Variants of a minibinder against Rhabditida profilin

The binder covers a mostly helical surface of profilin from Rhabditida, formed by the helices near the two ends of the chain and by neighbouring loops. It is a minibinder of 85 residues.

Target sequence: MSGWNAYIDNLMSSSDGIKKAAIIGYPDASVWAHSEGAALFNVIEPELKKFASLFDNINAVPSTGADLEGIHYIVPRIDENLIFGKKDKSGFFAAKTKSVILIAIYEGENAVGSEVRSAVEKLAEYLTDSGY

Starting binder: SLSEKEREIMRKQREKAMKKFPKRLKKFLRRQAARMNGEEEVDENAEVSEEEIERIMLTDSYRVFLEWNGIPYAPEMEEAMKRHQ

Structure prediction before any mutation:
Amino acid sequence: MSGWNAYIDNLMSSSDGIKKAAIIGYPDASVWAHSEGAALFNVIEPELKKFASLFDNINAVPSTGADLEGIHYIVPRIDENLIFGKKDKSGFFAAKTKSVILIAIYEGENAVGSEVRSAVEKLAEYLTDSGY
Amino acid sequence: SLSEKEREIMRKQREKAMKKFPKRLKKFLRRQAARMNGEEEVDENAEVSEEEIERIMLTDSYRVFLEWNGIPYAPEMEEAMKRHQ
């Protein structure tokens, strides 16, 4: 209950550029927590399941892009268990652990993106070390 | 309410965090205070009252913040957190 919302709070506080965040289960895409006060991602259940499945074959994702909240993002870069999506001045970073996917949607240019990536990767490492 | 021992533990934890990551701590406290007050935007120059800071320091979000930044949340404060939830 309170613990998963705490991780959302920490992500949202780590960068002014982060506008929305969620933690979803992998592979089922169930929503474990999301940022308050807004309809997080305007969640469409089939979209989240498709998004989670991108991590099943991450090397193919740059050729297809990714959809969140009905918005299509190009994917210029992936890394092990990390997807970077970009659209105009908005973007997302999503990182997968054994049990969850962390998603942060942000607005801003490269410096903001780097800050957001660091925050998402740091949380992913923390959760992995905690057994998730 | 908090005992004198609990307040001293809180002060020491906060002092450690302020020495190690003062900018991140101040930003975290401002964001948490804005959330508590129902504010849509965070004023980066806002003062956070000591009463607000005490309330924030008794939340799961603060515990996670400390641990994420390498400072263990004091075990003595877990009982105080339960009393104030």
């Amino acid at each position: 209950m309170s613990g998963w919302n705490a991780y959302i709070d920490n992500l949202m506080s780590s960068s002014d550029g982060i506008k929305k965040a969620a933690i979803i289960g992998y592979p089922d895409a169930s929503v474990w927590a999301h940022s308050e006060g807004a309809a997080l991602f305007n969640v469409i259940e089939p979209e989240l399941k498709k998004f989670a499945s991108l991590f099943d074959n991450i090397n193919a994702v740059p050729s297809t892009g990714a959809d969140l909240e009905g918005i299509h993002y190009i994917v210029p870069r992936i890394d092990e268990n990390l997807i970077f999506g970009k659209k105009d001045k908005s973007g997302f970073f999503a990182a997968k652990t054994k049990s969850v996917i962390l998603i942060a949607i942000y607005e801003g240019e490269n410096a903001v993106g780097s800050e957001v990536r660091s925050a998402v990767e740091k949380l992913a490492e923390y959760l992995t070390d905690s057994g998730y | 309410s908090l005992s004198e021992k609990e307040r001293e533990i809180m002060r020491k934890q906060r002092e450690k965090a302020m020495k190690k990551f003062p900018k991140r701590l101040k930003k975290f406290l401002r964001r948490q205070a804005a959330r508590m007050n129902g504010e849509e935007e965070v004023d980066e120059n806002a003062e956070v009252s000591e009463e607000e800071i005490e309330r924030i320091m008794l939340t799961d979000s603060y515990r996670v913040f400390l641990e994420w930044n390498g400072i263990p949340y004091a075990p003595e404060m877990e009982e105080a957190m339960k009393r104030h939830q």

All structures and binding outcomes here are computed, and none is measured. Each trial edits the best design so far, called the reference, and is compared with it.

Trial 1 makes R31Y+E67Y, in binder helices 2 and 4. The starting design has no reliable placement on the target, so neither old residue has contacts to assign. The variant's predicted binding is on par with that of the reference. Its placement is also uncertain, which leaves nothing to interpret, and the edits are dropped.

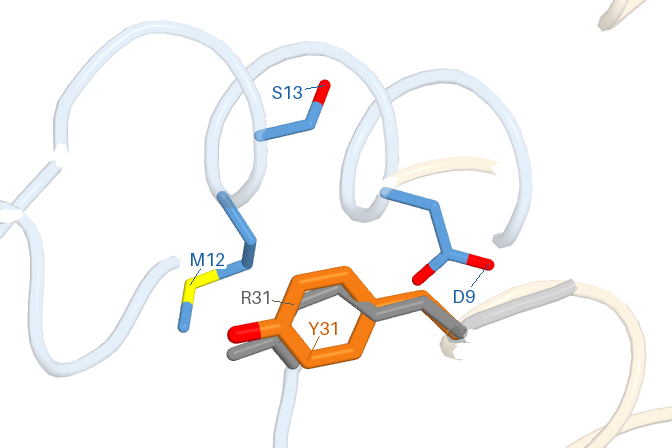
R31Y near target Asp9, Met12 and Ser13, with the old binder laid onto the new pose, the old side chain gray, the new one orange and target residues blue. Only one of the repeated predictions is pictured each time, with dashes for its possible hydrogen bonds; only those that persist from model to model count as bonds in the text.

Trial 2 makes W68L in helix 4, where the contacts of Trp68 are likewise unknown. With W68L in place, predicted binding is far stronger than for the reference. Leu68 nestles against target Asn10, Lys122, Leu123 and Tyr126, bridging both helices. Leucine probably fits a partly hydrophobic recess that is too tight for tryptophan. This variant becomes the reference.

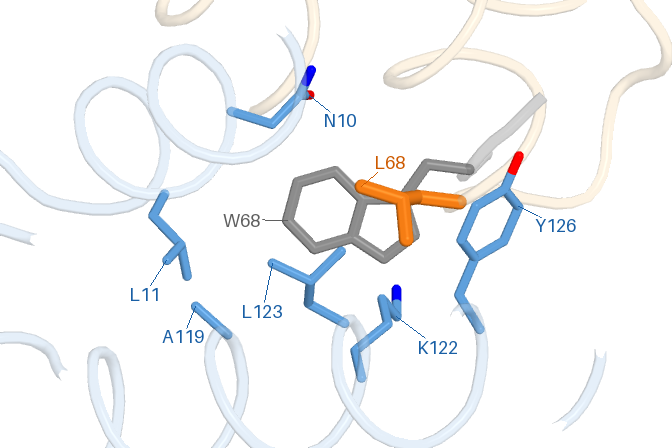
W68L among target Asn10, Lys122, Leu123 and Tyr126.

Trial 3 makes Q32H in helix 2, where Gln32 hydrogen-bonds to target Ser13. In this variant, modelled recognition of the target is poorer than in the reference. His32 only grazes target Asp9, the binder shifts, and its Ser61 loses a hydrogen bond to Asp9. The stiffer ring may be unable to reach where the glutamine amide does. Gln32 stays.

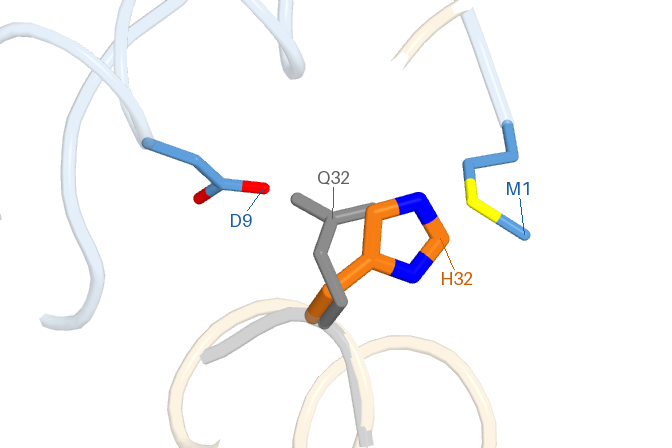
Q32H near target Met1 and Asp9, with the old binder laid onto the new pose.

Trial 4 makes K27R in helix 2, where Lys27 forms a salt bridge with target Glu115. The edit is predicted to make the design bind better. Arg27 keeps that bridge, adds one to target Asp16, rests against Ser13 and hydrogen-bonds to the Ser14 backbone. Its broad, flat end group likely covers this stretch more fully than a lysine amine can. K27R is carried forward.

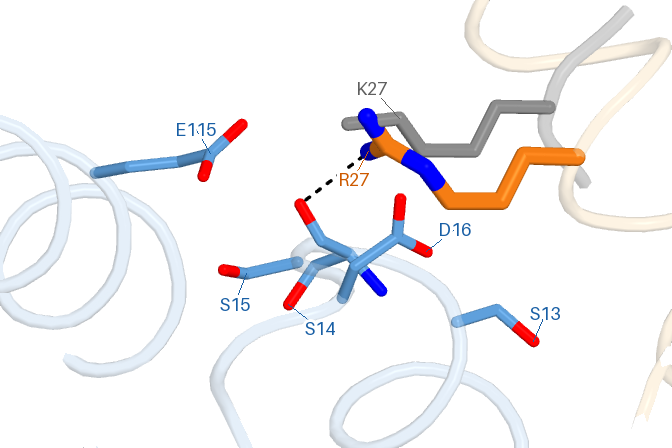
K27R beside target Ser13, Ser14, Asp16 and Glu115.

Trial 5 makes R27K+N69E. Arg27 holds the contacts just described, and Asn69, in helix 4, hydrogen-bonds to target Lys122. Computed binding for the pair is far weaker than that of the reference. Lys27 still pairs with target Asp16 but loses Ser14 and Glu115. Glu69 gains a salt bridge to Lys122, yet binder Val64 and Phe65 lose contacts with target Asn10. Undoing K27R probably explains part of the drop, while the share of N69E is not isolated. Neither is kept.

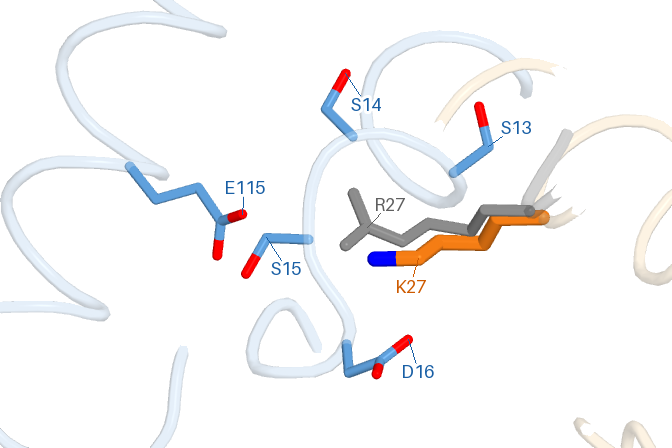
R27K beside target Ser13, Ser14, Asp16 and Glu115.

Trial 6 makes L68G, at the leucine lodged among target Asn10, Lys122, Leu123 and Tyr126. With L68G in place, binding is expected to be far weaker than for the reference. Gly68 hardly reaches these residues and loses Leu123 entirely. The likely cost is an empty recess, perhaps compounded by glycine's tendency to loosen a helix. Leu68 stays.

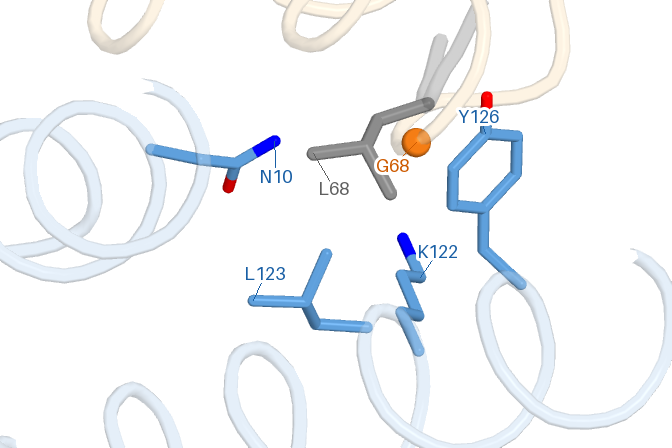
L68G among target Asn10, Lys122, Leu123 and Tyr126.

Trial 7 makes R27Y, replacing the arginine that engages target Ser13, Ser14, Asp16 and Glu115. In this variant, predicted recognition is about equal to that of the reference. Tyr27 lies against Ser13 and Asp16 without any salt bridge. This suggests that a large, flat side chain can make up in surface contact what it lacks in charge. The reference keeps Arg27.

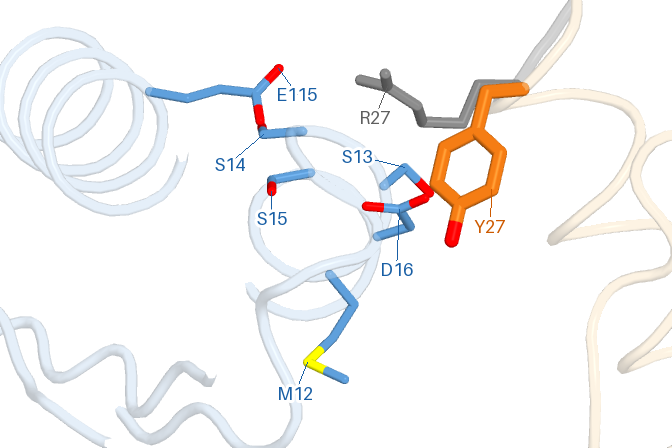
R27Y beside target Ser13, Ser14, Asp16 and Glu115.

Trial 8 makes V64K in helix 4, where Val64 sits against target Tyr7 and Asn10. The edit is predicted to make the design bind far worse. Lys64 retains Tyr7 but not Asn10, and the binder shifts, rearranging contacts along helix 2 as well. A long, charged chain seems ill suited to this close approach between helices. Val64 stays.

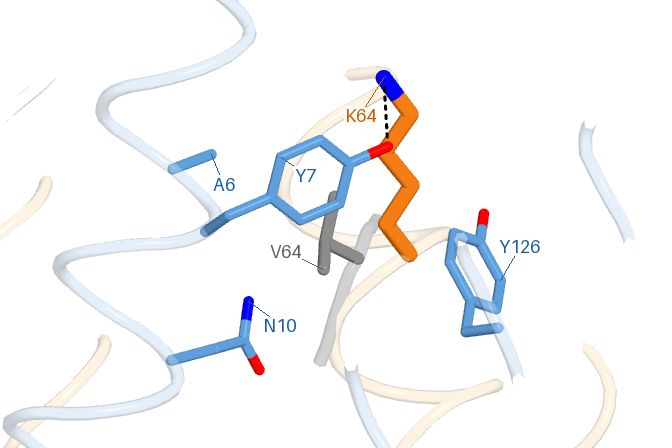
V64K near target Ala6, Tyr7, Asn10 and Tyr126.

Trial 9 makes R31E in helix 2. Arg31 leans on target Met12 and Ser13 and hydrogen-bonds to the Met12 backbone. The variant's modelled binding is far weaker than that of the reference. Glu31 still touches Ser13, but it loses Met12 and brings a negative charge close to target Asp16. Repulsion on top of the lost contact is a plausible cause, and the edit is dropped.

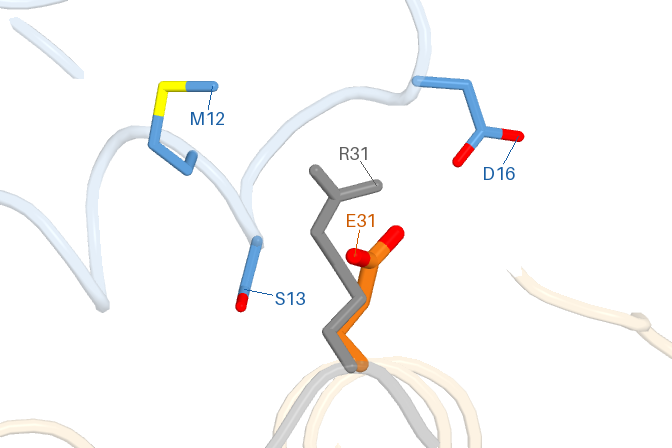
R31E near target Met12, Ser13 and Asp16.

Trial 10 makes E67L in helix 4, where Glu67 both lies against target Tyr126 and hydrogen-bonds to it. With E67L in place, computed binding is far weaker than for the reference. Leu67 still meets the tyrosine, but its side chain cannot form the hydrogen bond, and the binder moves. That bond may help hold helix 4 in register. Glu67 stays.

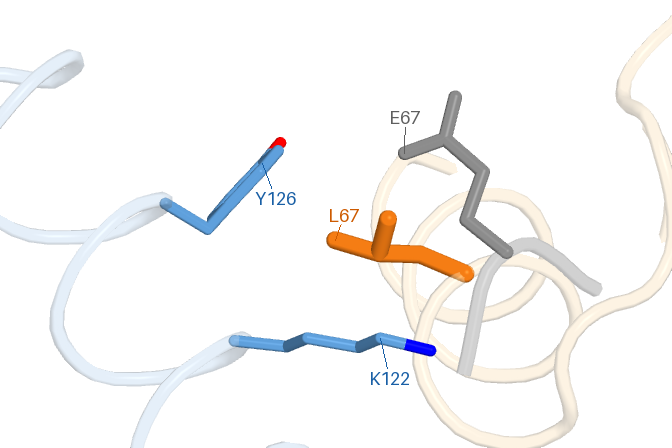
E67L near target Lys122 and Tyr126, with the old binder laid onto the new pose.

Trial 11 makes S61H+L68I, both in helix 4. Ser61 touches target Ala6 and hydrogen-bonds to Asp9 and, through its own backbone, to Asn10, while Leu68 fills the recess. In this variant, predicted recognition is poorer than in the reference. His61 keeps the Asp9 bond and reaches target Asn5, and Ile68 adds target Tyr7 to the leucine's partners. However, binder positions 61, 64 and 65 all lose contacts with Asn10. That loss may matter most, though neither edit can be singled out. Both are dropped.

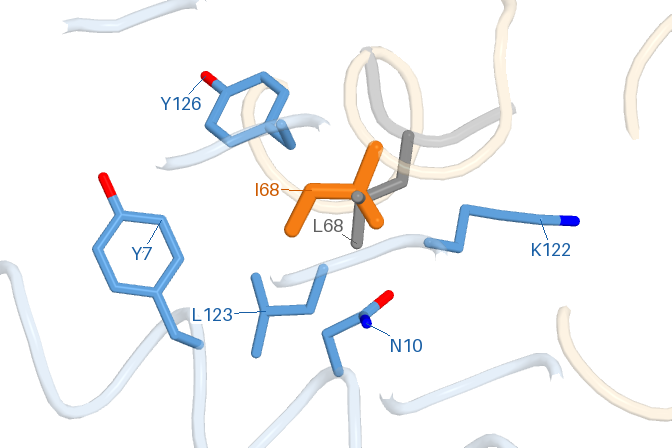
L68I among target Tyr7, Asn10, Lys122, Leu123 and Tyr126.

Trial 12 makes F65H in helix 4, where the backbone of Phe65 hydrogen-bonds to target Asn10. The edit is predicted to leave binding about the same. His65 also bonds to Asn10, so the phenyl ring itself appears to add little at the interface. The reference is unchanged.

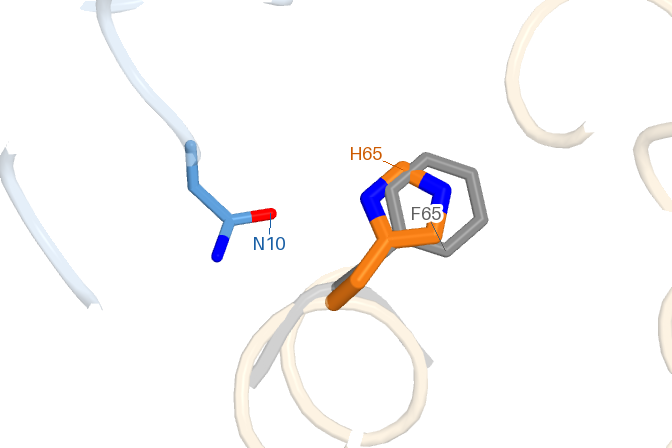
F65H beside target Asn10.

Trial 13 makes V64T, swapping a methyl for a hydroxyl on the valine that touches target Tyr7 and Asn10. The variant's computed binding is weaker than that of the reference. Thr64 meets target Ala6 and Tyr7 but leaves Asn10, and binder Phe65 loses its bond to that residue. Since the two side chains are similar in size, the position probably prefers a nonpolar one. Val64 stays.

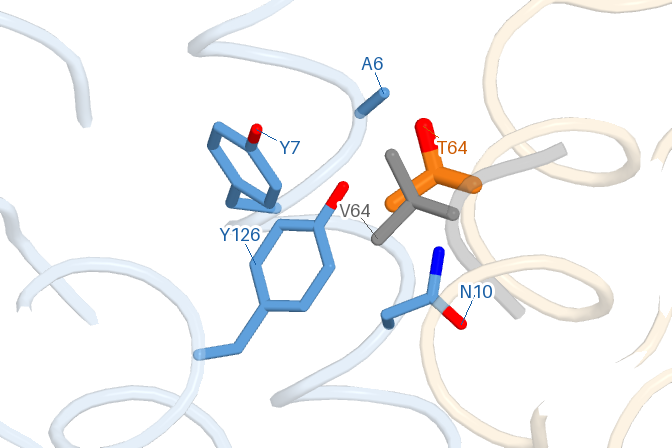
V64T near target Ala6, Tyr7, Asn10 and Tyr126.

Trial 14 makes E44D in a binder loop, where Glu44 lies near the likewise negative target Asp16. With E44D in place, predicted binding is about the same as for the reference. Asp44 is shorter but remains close to Asp16, so any repulsion presumably persists. The edit is not kept.

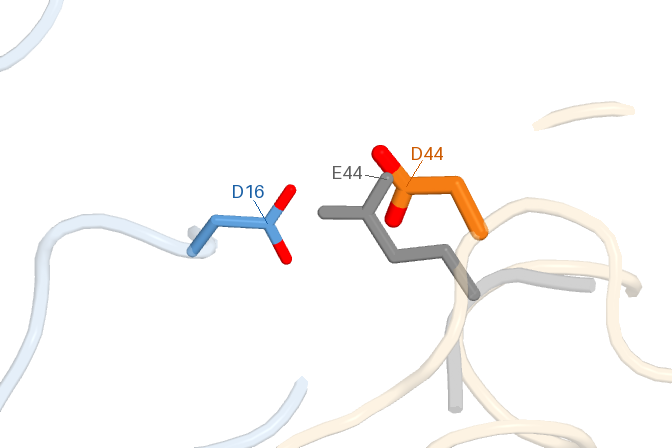
E44D near target Asp16.

Trial 15 makes R27E+E67V. Arg27 forms salt bridges with target Asp16 and Glu115, and Glu67 bonds to target Tyr126. In this variant, modelled recognition is far poorer than in the reference. Glu27 faces Asp16 with a like charge, Val67 gives up Tyr126 and only brushes target Lys122, and the binder shifts. Either edit could be costly, and the trial cannot separate them. Both are dropped.

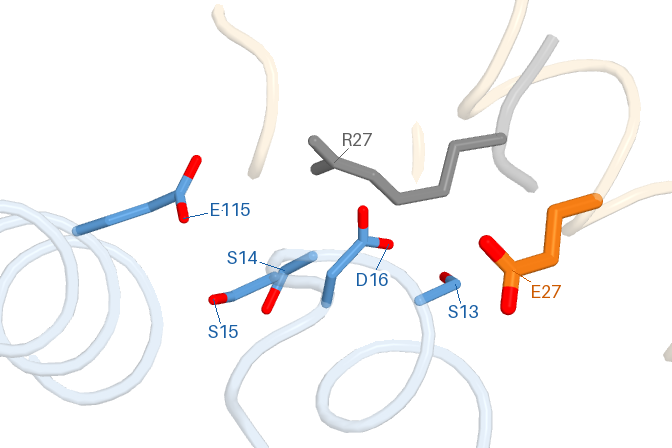
R27E beside target Ser13, Ser14, Asp16 and Glu115.

Trial 16 makes R24Y+F28L in helix 2. Arg24 sits near the positive charge of target Lys122, and Phe28 rests on target Ser13. Together the edits are predicted to make the design bind better. Tyr24 hydrogen-bonds to the backbone and side chain of target Asn10 and lies along Ser13 and Ser14, while Leu28 touches target Asp9 and Ser13. Binder Arg27 loses its bridge to Glu115, and Arg31 its bond to Met12. Relieved repulsion and the new contacts likely outweigh those losses, though neither edit is tested alone. Both are carried forward.

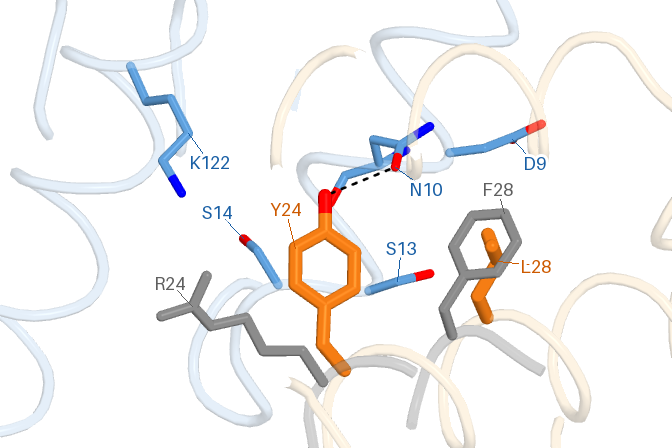
R24Y+F28L near target Asp9, Asn10, Ser13, Ser14 and Lys122.

Trial 17 makes L68Y, at the leucine contacting target Asn10, Lys122, Leu123 and Tyr126. The variant's predicted binding is weaker than that of the reference. Tyr68 gains a hydrogen bond to the backbone of target Ala119 but loses Asn10. As with tryptophan, an aromatic ring seems to fit between the helices less well than leucine. Leu68 stays.

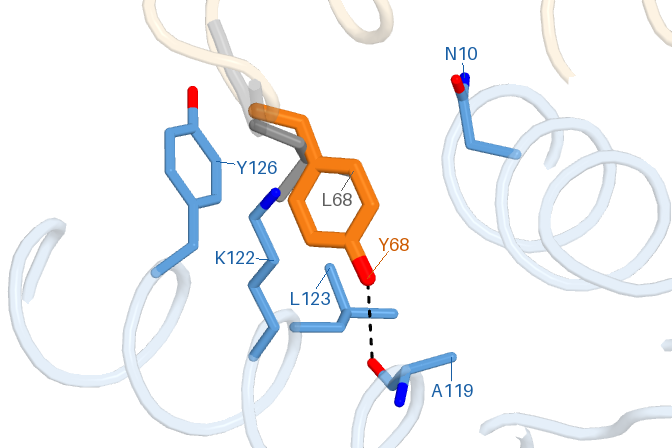
L68Y among target Asn10, Ala119, Lys122, Leu123 and Tyr126.

The best design overall carries R24Y+K27R+F28L+W68L. It has a confidently modelled interface and is predicted to bind far better than the start.

Final binder: SLSEKEREIMRKQREKAMKKFPKYLKRLLRRQAARMNGEEEVDENAEVSEEEIERIMLTDSYRVFLELNGIPYAPEMEEAMKRHQ

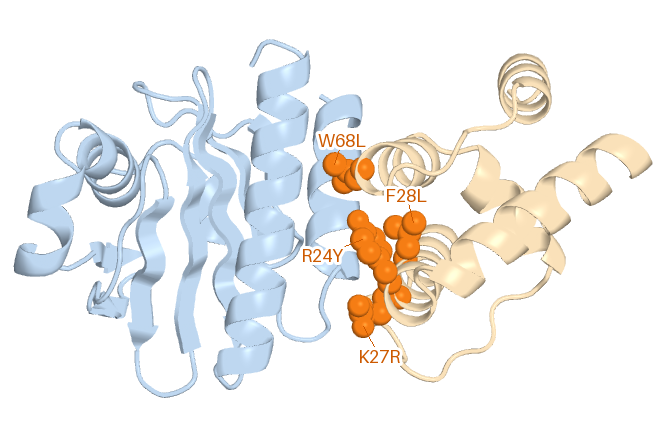
The final complex, with the target pale blue, the binder pale orange and the side chains that differ from the start as orange spheres.

On this target, the predictions favor a binder whose helix 4 spans both terminal helices with well-fitted aliphatic side chains. Leucine at 68 is preferred to glycine, tyrosine or tryptophan, and valine at 64 to threonine or lysine. Hydrogen bonds surround this pair: binder Glu67 to target Tyr126, Asn69 to target Lys122, Ser61 to target Asp9, and the backbone at 61 and 65 to target Asn10.

Along helix 2, they favor Tyr24 together with Leu28, covering target Asp9, Asn10, Ser13 and Ser14, and a broad side chain at 27, either arginine or tyrosine. Binder Arg31 rests on target Met12, and Arg35, which no trial varies, forms salt bridges with target Asp9 and Glu36. The predictions disfavor new negative charge near target Asp16, histidine at 32, an aliphatic residue at 67, and changes that pull helix 4 away from target Asn10.